Interviewer: What is the target, and where does the binder sit?

Designer: It is the bacterial UPF0251 protein HNR50_003469. A nanobody is modelled against a mostly helical site with adjoining strands, where hydrophobic and charged side chains mix.

Interviewer: The target sequence is: MPRRFKHRNCRHLDGDRNFKPSGIPSRELEKVEMKLDEFEALRLCDYDGLSQIEAGEAMGVSRGTVQRLLLSGRKKIVDVLLHSKELVVHNKVINHEADTGQS

The starting nanobody, numbered sequentially rather than by an antibody scheme, is: DVQLVESGGGLVQPGGSLRLSCAASGFTFRILLMGWFRQAPGKEREFIGAIFRNAEEAYYEVSEKGRFTISRDNSKNTLYLQMNSLRPEDTAVYYCAAIVLDDDGNFNAYWGQGTLVTVSS

The two are predicted to dock like this:
């Protein structure tokens, strides 16, 4: 998949996503915020099974950038699981030019 | 019909080793994260460690001090826990867990039934 300066190849979210333990109200949970690029790197590599090089091509970033995003995103998921926190994935613009065509 | 099935538990002497396995079946989505927990009688469930689908290395709870090794075989959809230098305090039911990301972007957690490990002097 070609790298394009104009858009990010992130599968679009139609809103924020949350993941939390059952039975505890969201207001009582510490929040861990995950950026959309961290989430997309996780999806491409750990869900879709792409290599970091392939994910970098899909996202328009270097393999080294994918590696940093994975390290950060993976740590956040483990932190949420280990410490009963709430994971919040924000549908924010990551790259101004890459996100201009997204709703 | 999603299942996680642990195996390899049993009775072992202090200082011994065991290798646990967790076979995942019935999943229609790829498993993002697989991990091991344990629960000793009368205690809260304790996190051991977890490994992401494409990670080269697992994340471990600090208290394990390198005695346990987690690995994952994606071709067999199987998670492993190698336990060395076992101690009586390692006696517990060991649980496999999986986190799945579905096509709607929702996380779902699944648990196995557990396998008993007894370390007896």
């Amino acid at each position: 998949m070609p790298r394009r300066f104009k858009h990010r190849n992130c599968r679009h979210l139609d809103g924020d996503r949350n993941f939390k333990p059952s039975g505890i109200p969201s207001r009582e949970l510490e929040k861990v915020e995950m950026k959309l690029d961290e989430f997309e790197a996780l999806r491409l590599c750990d869900y879709d099974g792409l290599s970091q090089i392939e994910a970098g091509e899909a996202m328009g970033v270097s393999r080294g950038t994918v590696q940093r995003l994975l390290l950060s995103g993976r740590k956040k998921i483990v932190d949420v699981l280990l410490h009963s926190k709430e994971l919040v994935v924000h549908n924010k613009v990551i790259n101004h030019e890459a996100d201009t065509g997204q709703s | 019909d999603v299942q996680l099935v642990e195996s390899g538990g049993g009775l072992v002497q202090p200082g011994g080793s065991l290798r646990l396995s967790c076979a995942a079946s019935g999943f229609t989505f790829r498993i993002l994260l697989m991990g091991w927990f344990r629960q000793a009688p009368g205690k809260e469930r304790e996190f051991i460690g977890a490994i992401f689908r494409n990670a080269e290395e697992a994340y471990y709870e600090v208290s394990e001090k390198g005695r346990f090794t987690i690995s994952r075989d994606n071709s067999k959809n199987t998670l492993y826990l190698q336990m060395n230098s076992l101690r009586p305090e390692d006696t517990a039911v060991y649980y496999c867990a999986a986190i799945v990301l579905d096509d709607d972007g929702n996380f779902n957690a699944y648990w196995g039934q557990g396998t008993l490990v007894t370390v007896s002097s």

How are variants compared?

Designer: Each is built on the best design so far and compared with it. All structures and effects on binding are computed, not measured.

Interviewer: What happens with tyrosine in place of both Arg30 and Ala55 in the nanobody?

Designer: Arg30, in CDR1, rests against target Tyr47; Ala55, in CDR2, grazes target Asp46 and Arg74. Predicted affinity decreases. No reliable pose emerges, and neither mutation can be singled out.

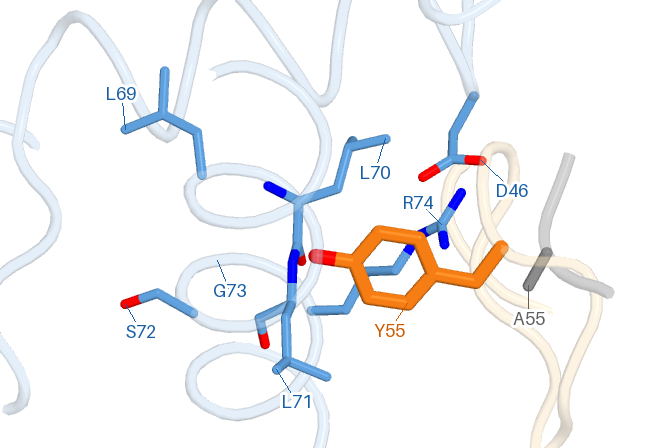
Tyrosine in place of Ala55, overlaid on the earlier pose near target Asp46 and Arg74, with the old side chain gray, the new orange and target residues blue. Here and below, any dashes link polar atoms that lie close in one sampled model; the text goes by what most predictions agree on, which may be fewer bonds.

Interviewer: And isoleucine in place of Asn54, with tryptophan in place of Asp103?

Designer: Asn54, in CDR2, hydrogen-bonds to target Cys45, Asp46, Gly49 and Leu50; Asp103, in CDR3, to target Tyr47. The pair is predicted to be deleterious. Its placement is uncertain, but losing polar side chains may contribute.

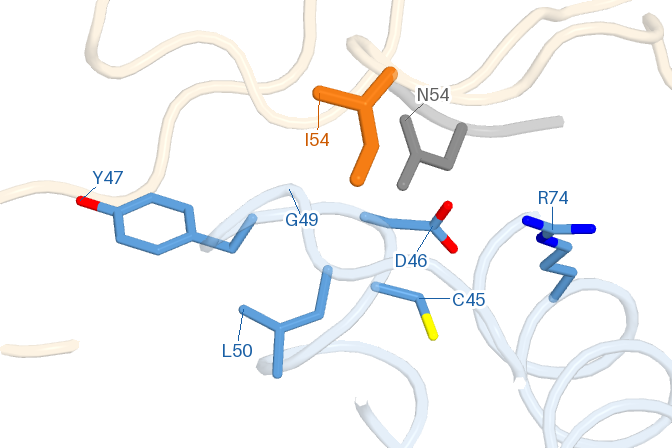
Isoleucine in place of Asn54, near target Cys45 and Asp46.

Interviewer: What about phenylalanine in place of Leu101?

Designer: This CDR3 leucine lies against target Phe39 and Tyr47. The mutation is predicted to be neutral, so leucine stays. The ring meets the same aromatic pair, apparently adding little.

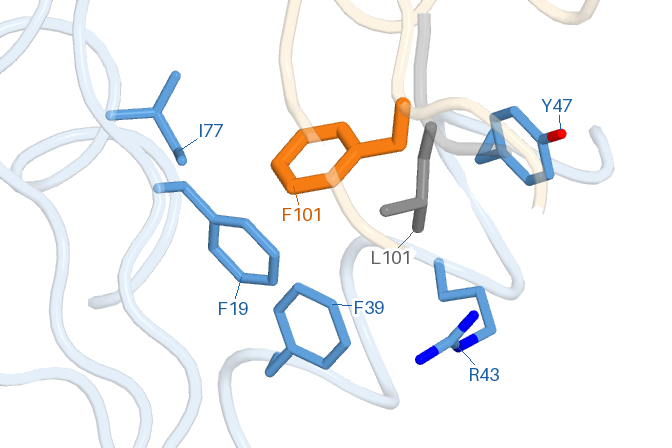
Phenylalanine in place of Leu101, near target Phe39 and Tyr47.

Interviewer: Glycine in place of Asn54, with leucine in place of Phe107?

Designer: Asn54 makes those hydrogen bonds, while Phe107, in CDR3, contacts target Phe19, Phe39 and Leu87. Predicted affinity is about unchanged, and neither is kept. Glycine retains only its backbone bond to target Asp46, and leucine only target Phe19. New contact between binder Arg53 and target Tyr47 may compensate.

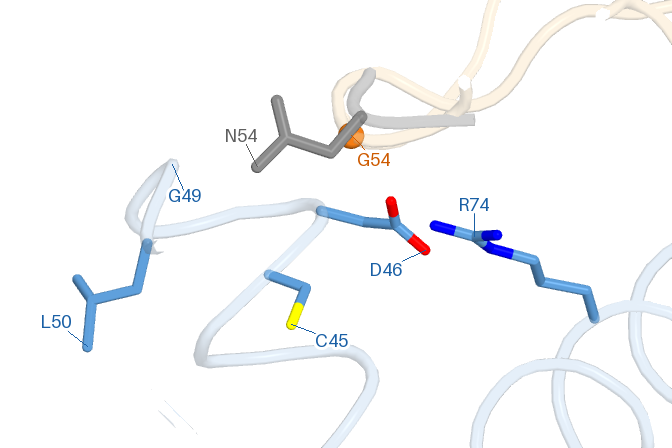
Glycine in place of Asn54, near target Cys45 and Asp46.

Interviewer: How about proline in place of Asp103 and serine in place of Gly105?

Designer: In CDR3, Asp103 bonds to target Tyr47, and Gly105 brushes target Arg17. Predicted affinity increases, and both carry forward. Proline makes no steady contact, but serine touches target Phe39 and hydrogen-bonds to target Arg43 and, through its backbone, Arg17. These contacts may help, as may proline stiffening the loop.

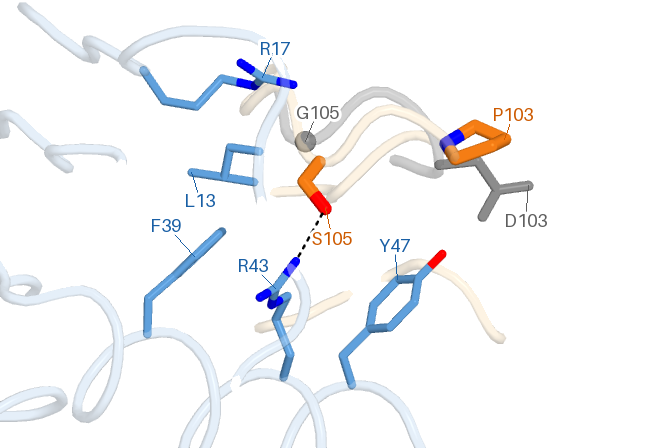
Proline in place of Asp103 and serine in place of Gly105, near target Arg17, Phe39 and Arg43.

Interviewer: Tryptophan in place of Ala55?

Designer: Alanine scarcely reaches target Asp46 and Arg74. Predicted affinity is far lower, with no dependable pose. The position probably lacks room for a large ring.

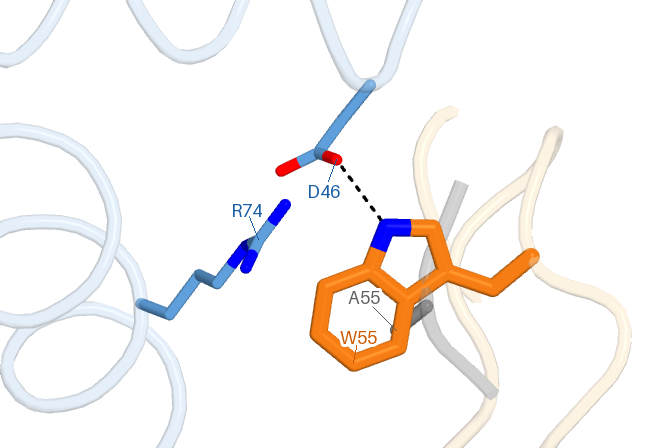
Tryptophan in place of Ala55, near target Asp46 and Arg74.

Interviewer: What of tyrosine in place of Ser105, with lysine in place of Phe107?

Designer: Serine engages target Arg17, Phe39 and Arg43; phenylalanine covers target Phe19, Phe39 and Leu87. The predicted effect is strongly negative. The pose is unresolved, but crowding at serine's position or a charge on that hydrophobic patch could be responsible.

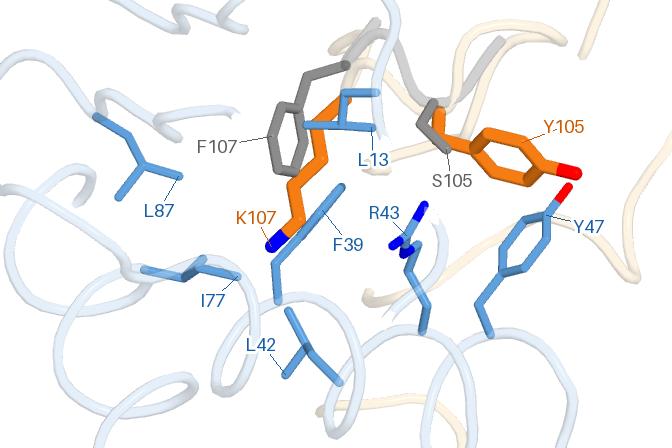
Tyrosine in place of Ser105 and lysine in place of Phe107, overlaid on the earlier pose near target Phe39, Arg43 and Leu87.

Interviewer: Methionine in place of Leu101?

Designer: Leucine now touches target Phe39, Arg43 and Tyr47. This is predicted to diminish binding. There is no trustworthy pose to explain why.

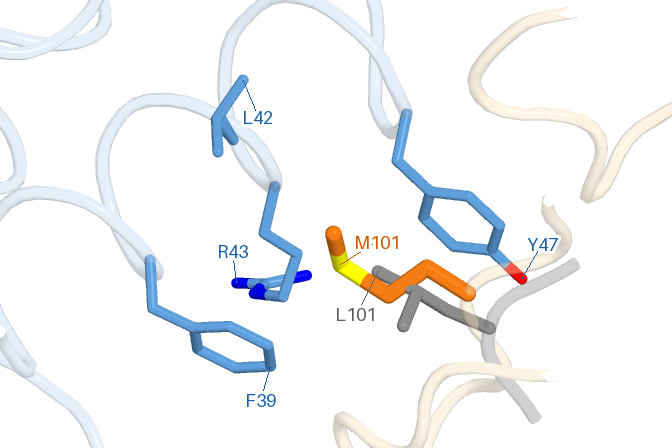
Methionine in place of Leu101, near target Phe39, Arg43 and Tyr47.

Interviewer: And valine in place of Arg30?

Designer: Arginine leans on target Tyr47. The mutation is predicted to be beneficial and is kept. Valine preserves that contact, and binder Arg53 gains a hydrogen bond to the backbone of target Asp46. A compact side chain may pack here with less loss of freedom.

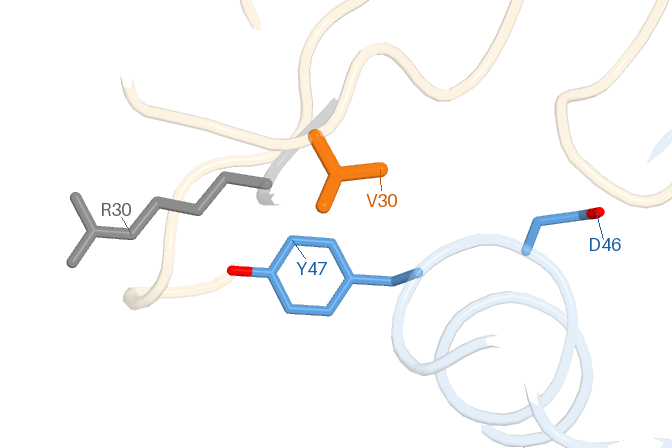
Valine in place of Arg30, near target Asp46 and Tyr47.

Interviewer: What does leucine in place of Ile99 do?

Designer: This CDR3 isoleucine contacts target Phe19 and Leu81. Predicted affinity is higher, so leucine is adopted. Of the two it retains only Phe19, and other contacts disappear too, leaving the gain unexplained.

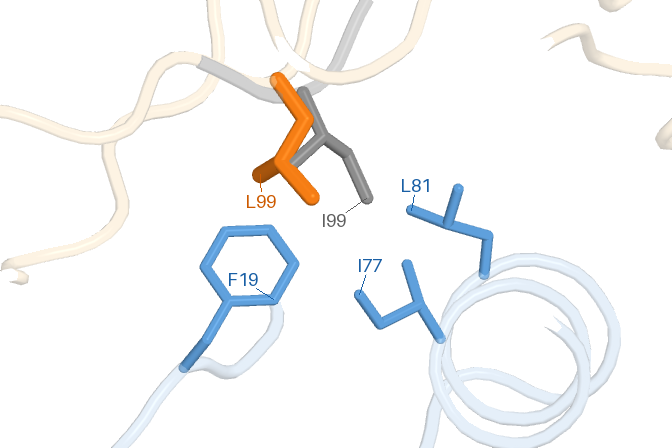
Leucine in place of Ile99, near target Phe19 and Leu81.

Interviewer: Methionine in place of Arg53, histidine in place of Ala55 and leucine in place of Tyr59?

Designer: In CDR2, Arg53 bonds to the target backbone at Asp46 and Tyr47, Ala55 skims target Asp46 and Arg74, and Tyr59 meets target Val78. Predicted affinity decreases sharply, without a convincing pose. Lost hydrogen bonds or bulk at position 55 might matter.

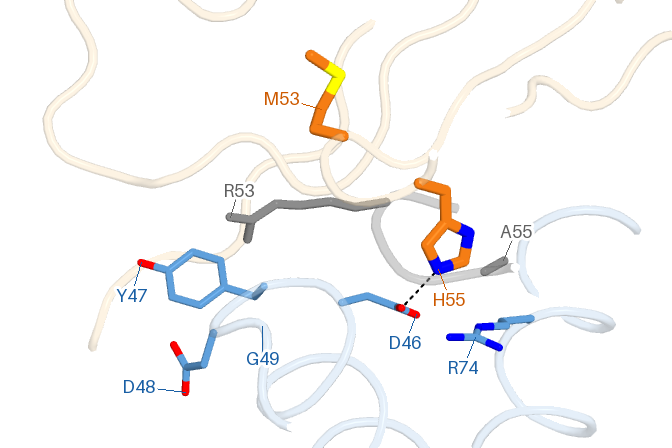
Methionine in place of Arg53 and histidine in place of Ala55, near target Asp46, Tyr47 and Arg74.

Interviewer: What about leucine in place of Phe107 by itself?

Designer: The ring spans target Phe19, Phe39 and Leu87. The change is predicted to be strongly deleterious. Leucine reaches only Phe19, while binder Leu99 loses that residue and binder Ser105 loses its bond to target Arg17. The smaller side chain may loosen this version of CDR3.

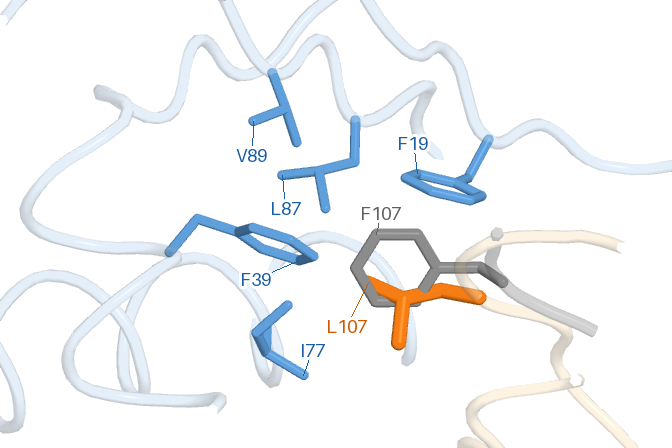
Leucine in place of Phe107, near target Phe19, Phe39 and Leu87.

Interviewer: Serine in place of Asn54, with phenylalanine in place of Tyr59?

Designer: Asn54 currently bonds to target Cys45 and Asp46, and Tyr59 touches target Val78. Predicted affinity is much lower. Yet serine bonds to target Cys45, Asp46 and Arg74, and phenylalanine keeps Val78, so the contacts do not account for it.

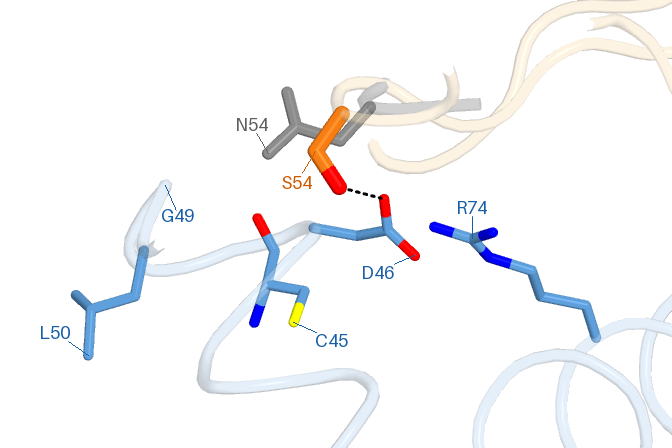
Serine in place of Asn54, near target Cys45, Asp46 and Arg74.

Interviewer: And methionine in place of Leu101 together with leucine in place of Phe107?

Designer: Leu101 contacts target Phe39, Arg43 and Tyr47; Phe107 contacts target Phe19, Phe39 and Leu87. The pair is predicted to boost binding, and both are kept. Methionine retains its predecessor's partners, Leu107 holds only target Phe19, and binder Leu32 gains target Tyr47. Each was unfavorable alone, methionine in an earlier design, so they may repack cooperatively.

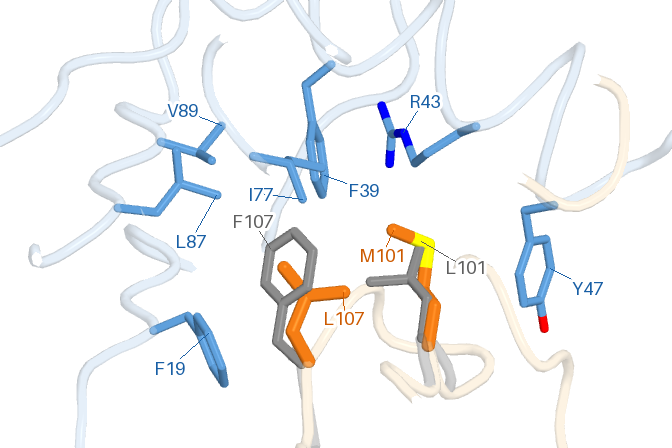
Methionine in place of Leu101 and leucine in place of Phe107, near target Phe19, Phe39 and Tyr47.

Interviewer: Glycine in place of Asn54, threonine in place of Val100 and serine in place of Asn108?

Designer: Asn54 bonds to target Cys45, Asp46 and Leu50. In CDR3, Val100 has no stable target contact and Asn108 grazes target Phe19. The predicted effect is positive, and all three carry forward. Glycine keeps just the backbone bond to Asp46, the other two remain peripheral, and binder framework residue Phe37 gains target Leu82. Which mutation helps is unclear.

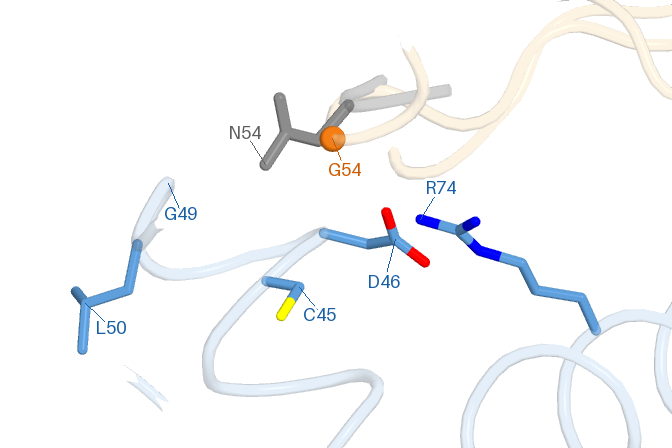
Glycine in place of Asn54, near target Cys45, Asp46 and Leu50.

Interviewer: How about arginine in place of Tyr59, phenylalanine in place of Leu107 and methionine in place of Ser108?

Designer: Tyr59 lies against target Lys75 and Val78; Leu107 touches target Phe19, which Ser108 only brushes. Predicted affinity decreases. Phenylalanine adds target Phe39, Ile77 and Leu87, but arginine keeps only Val78, methionine finds no steady partner, and binder Phe37 and Leu99 lose contacts. A positive charge near target Lys75 may be unfavorable.

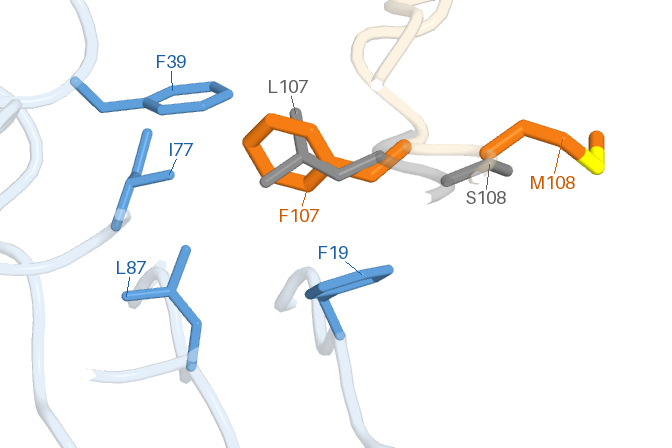
Phenylalanine in place of Leu107 and methionine in place of Ser108, near target Phe19 and Phe39.

Interviewer: Aspartate in place of Leu107?

Designer: Leucine sits against target Phe19. This is predicted to diminish binding greatly, and the nanobody cannot be placed reliably. Burying a carboxylate against a hydrophobic surface is probably costly.

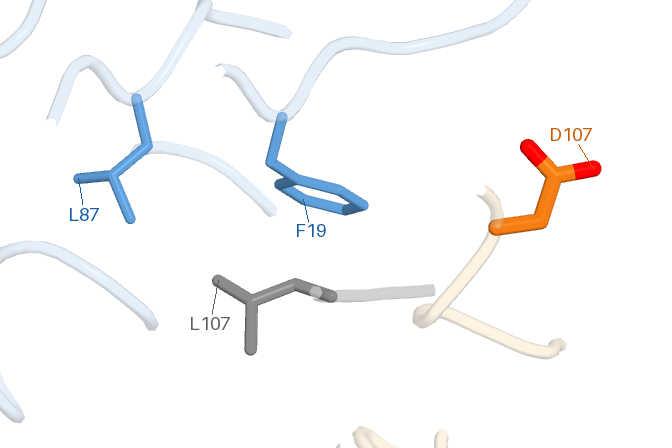
Aspartate in place of Leu107, overlaid on the earlier pose near target Phe19 and Leu87.

Interviewer: Isoleucine in place of Pro103, with methionine in place of Ala109?

Designer: In CDR3, Pro103 hardly meets target Tyr47, and Ala109 contacts target Phe19. Predicted affinity holds roughly steady, so neither is adopted. Isoleucine stays marginal. Methionine adds target Leu81, perhaps offset by losses elsewhere, including binder Leu33's contact with that residue.

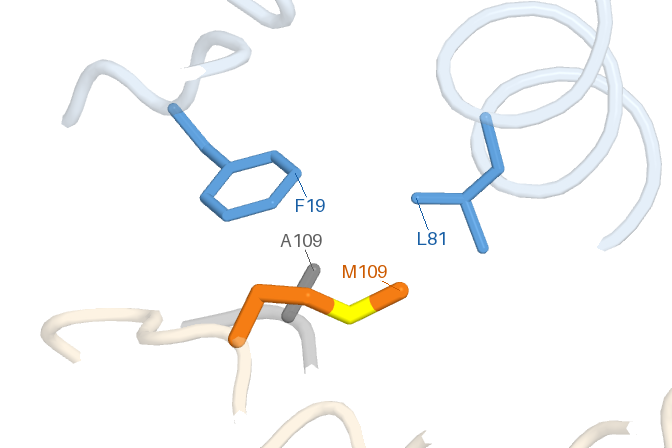
Methionine in place of Ala109, near target Phe19 and Leu81.

Interviewer: And arginine in place of Val30, with valine in place of Met101?

Designer: Both existing residues touch target Tyr47, and Met101 also meets target Phe39 and Arg43. Predicted affinity is far lower, with no credible pose. This reverses an earlier gain, and valine may be too short at position 101.

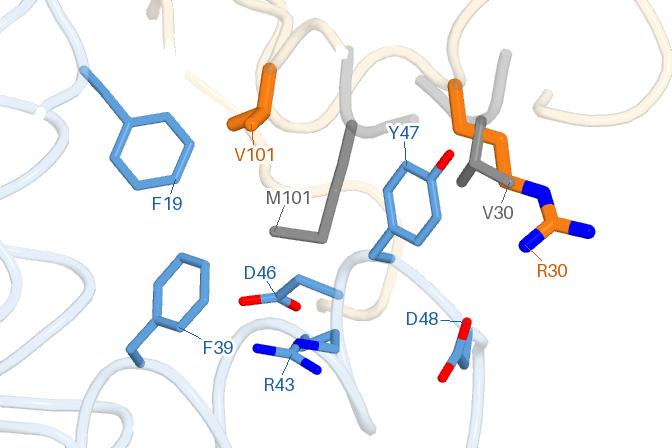
Arginine in place of Val30 and valine in place of Met101, near target Phe39, Arg43 and Tyr47.

Interviewer: Which design is best overall?

Designer: The one carrying Val30, Gly54, Leu99, Thr100, Met101, Pro103, Ser105, Leu107 and Ser108. Its predicted affinity is far higher than the starting nanobody's, and its interface is confidently modelled.

Its sequence is: DVQLVESGGGLVQPGGSLRLSCAASGFTFVILLMGWFRQAPGKEREFIGAIFRGAEEAYYEVSEKGRFTISRDNSKNTLYLQMNSLRPEDTAVYYCAALTMDPDSNLSAYWGQGTLVTVSS

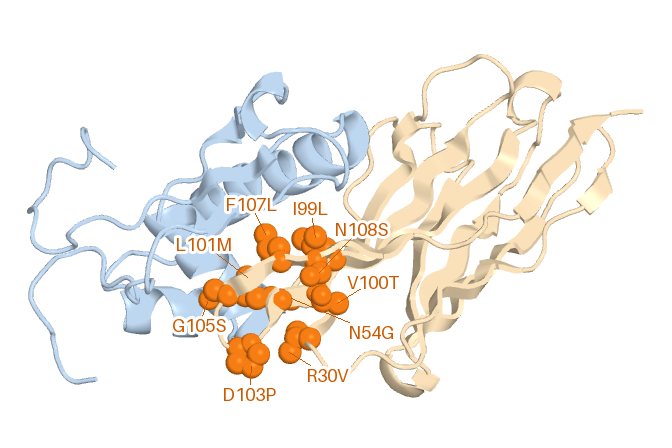
The whole final complex, with the target pale blue, the binder pale orange and side chains that differ from the start as orange spheres.

Interviewer: What does this target want from a binder?

Designer: The predictions favor broad hydrophobic packing. Binder aromatics Phe37, Phe47, Phe52 and Tyr59 cover the target's helical stretch from Arg74 to Leu82. Binder Val30, Leu32 and Met101 gather around target Tyr47, while binder Leu99, Leu107 and Ala109 meet target Phe19. Hydrogen bonds complete the interface: binder Arg53 and Gly54 reach target Asp46, a small polar Ser105 reaches target Arg43, and binder Asp104 and Asn106 reach target Arg17.

In the nanobody, they favor valine over arginine at 30, leucine over isoleucine at 99, and methionine at 101 paired with leucine at 107. They disfavor bulk at 55, charge at 107, and making either half of that paired change alone.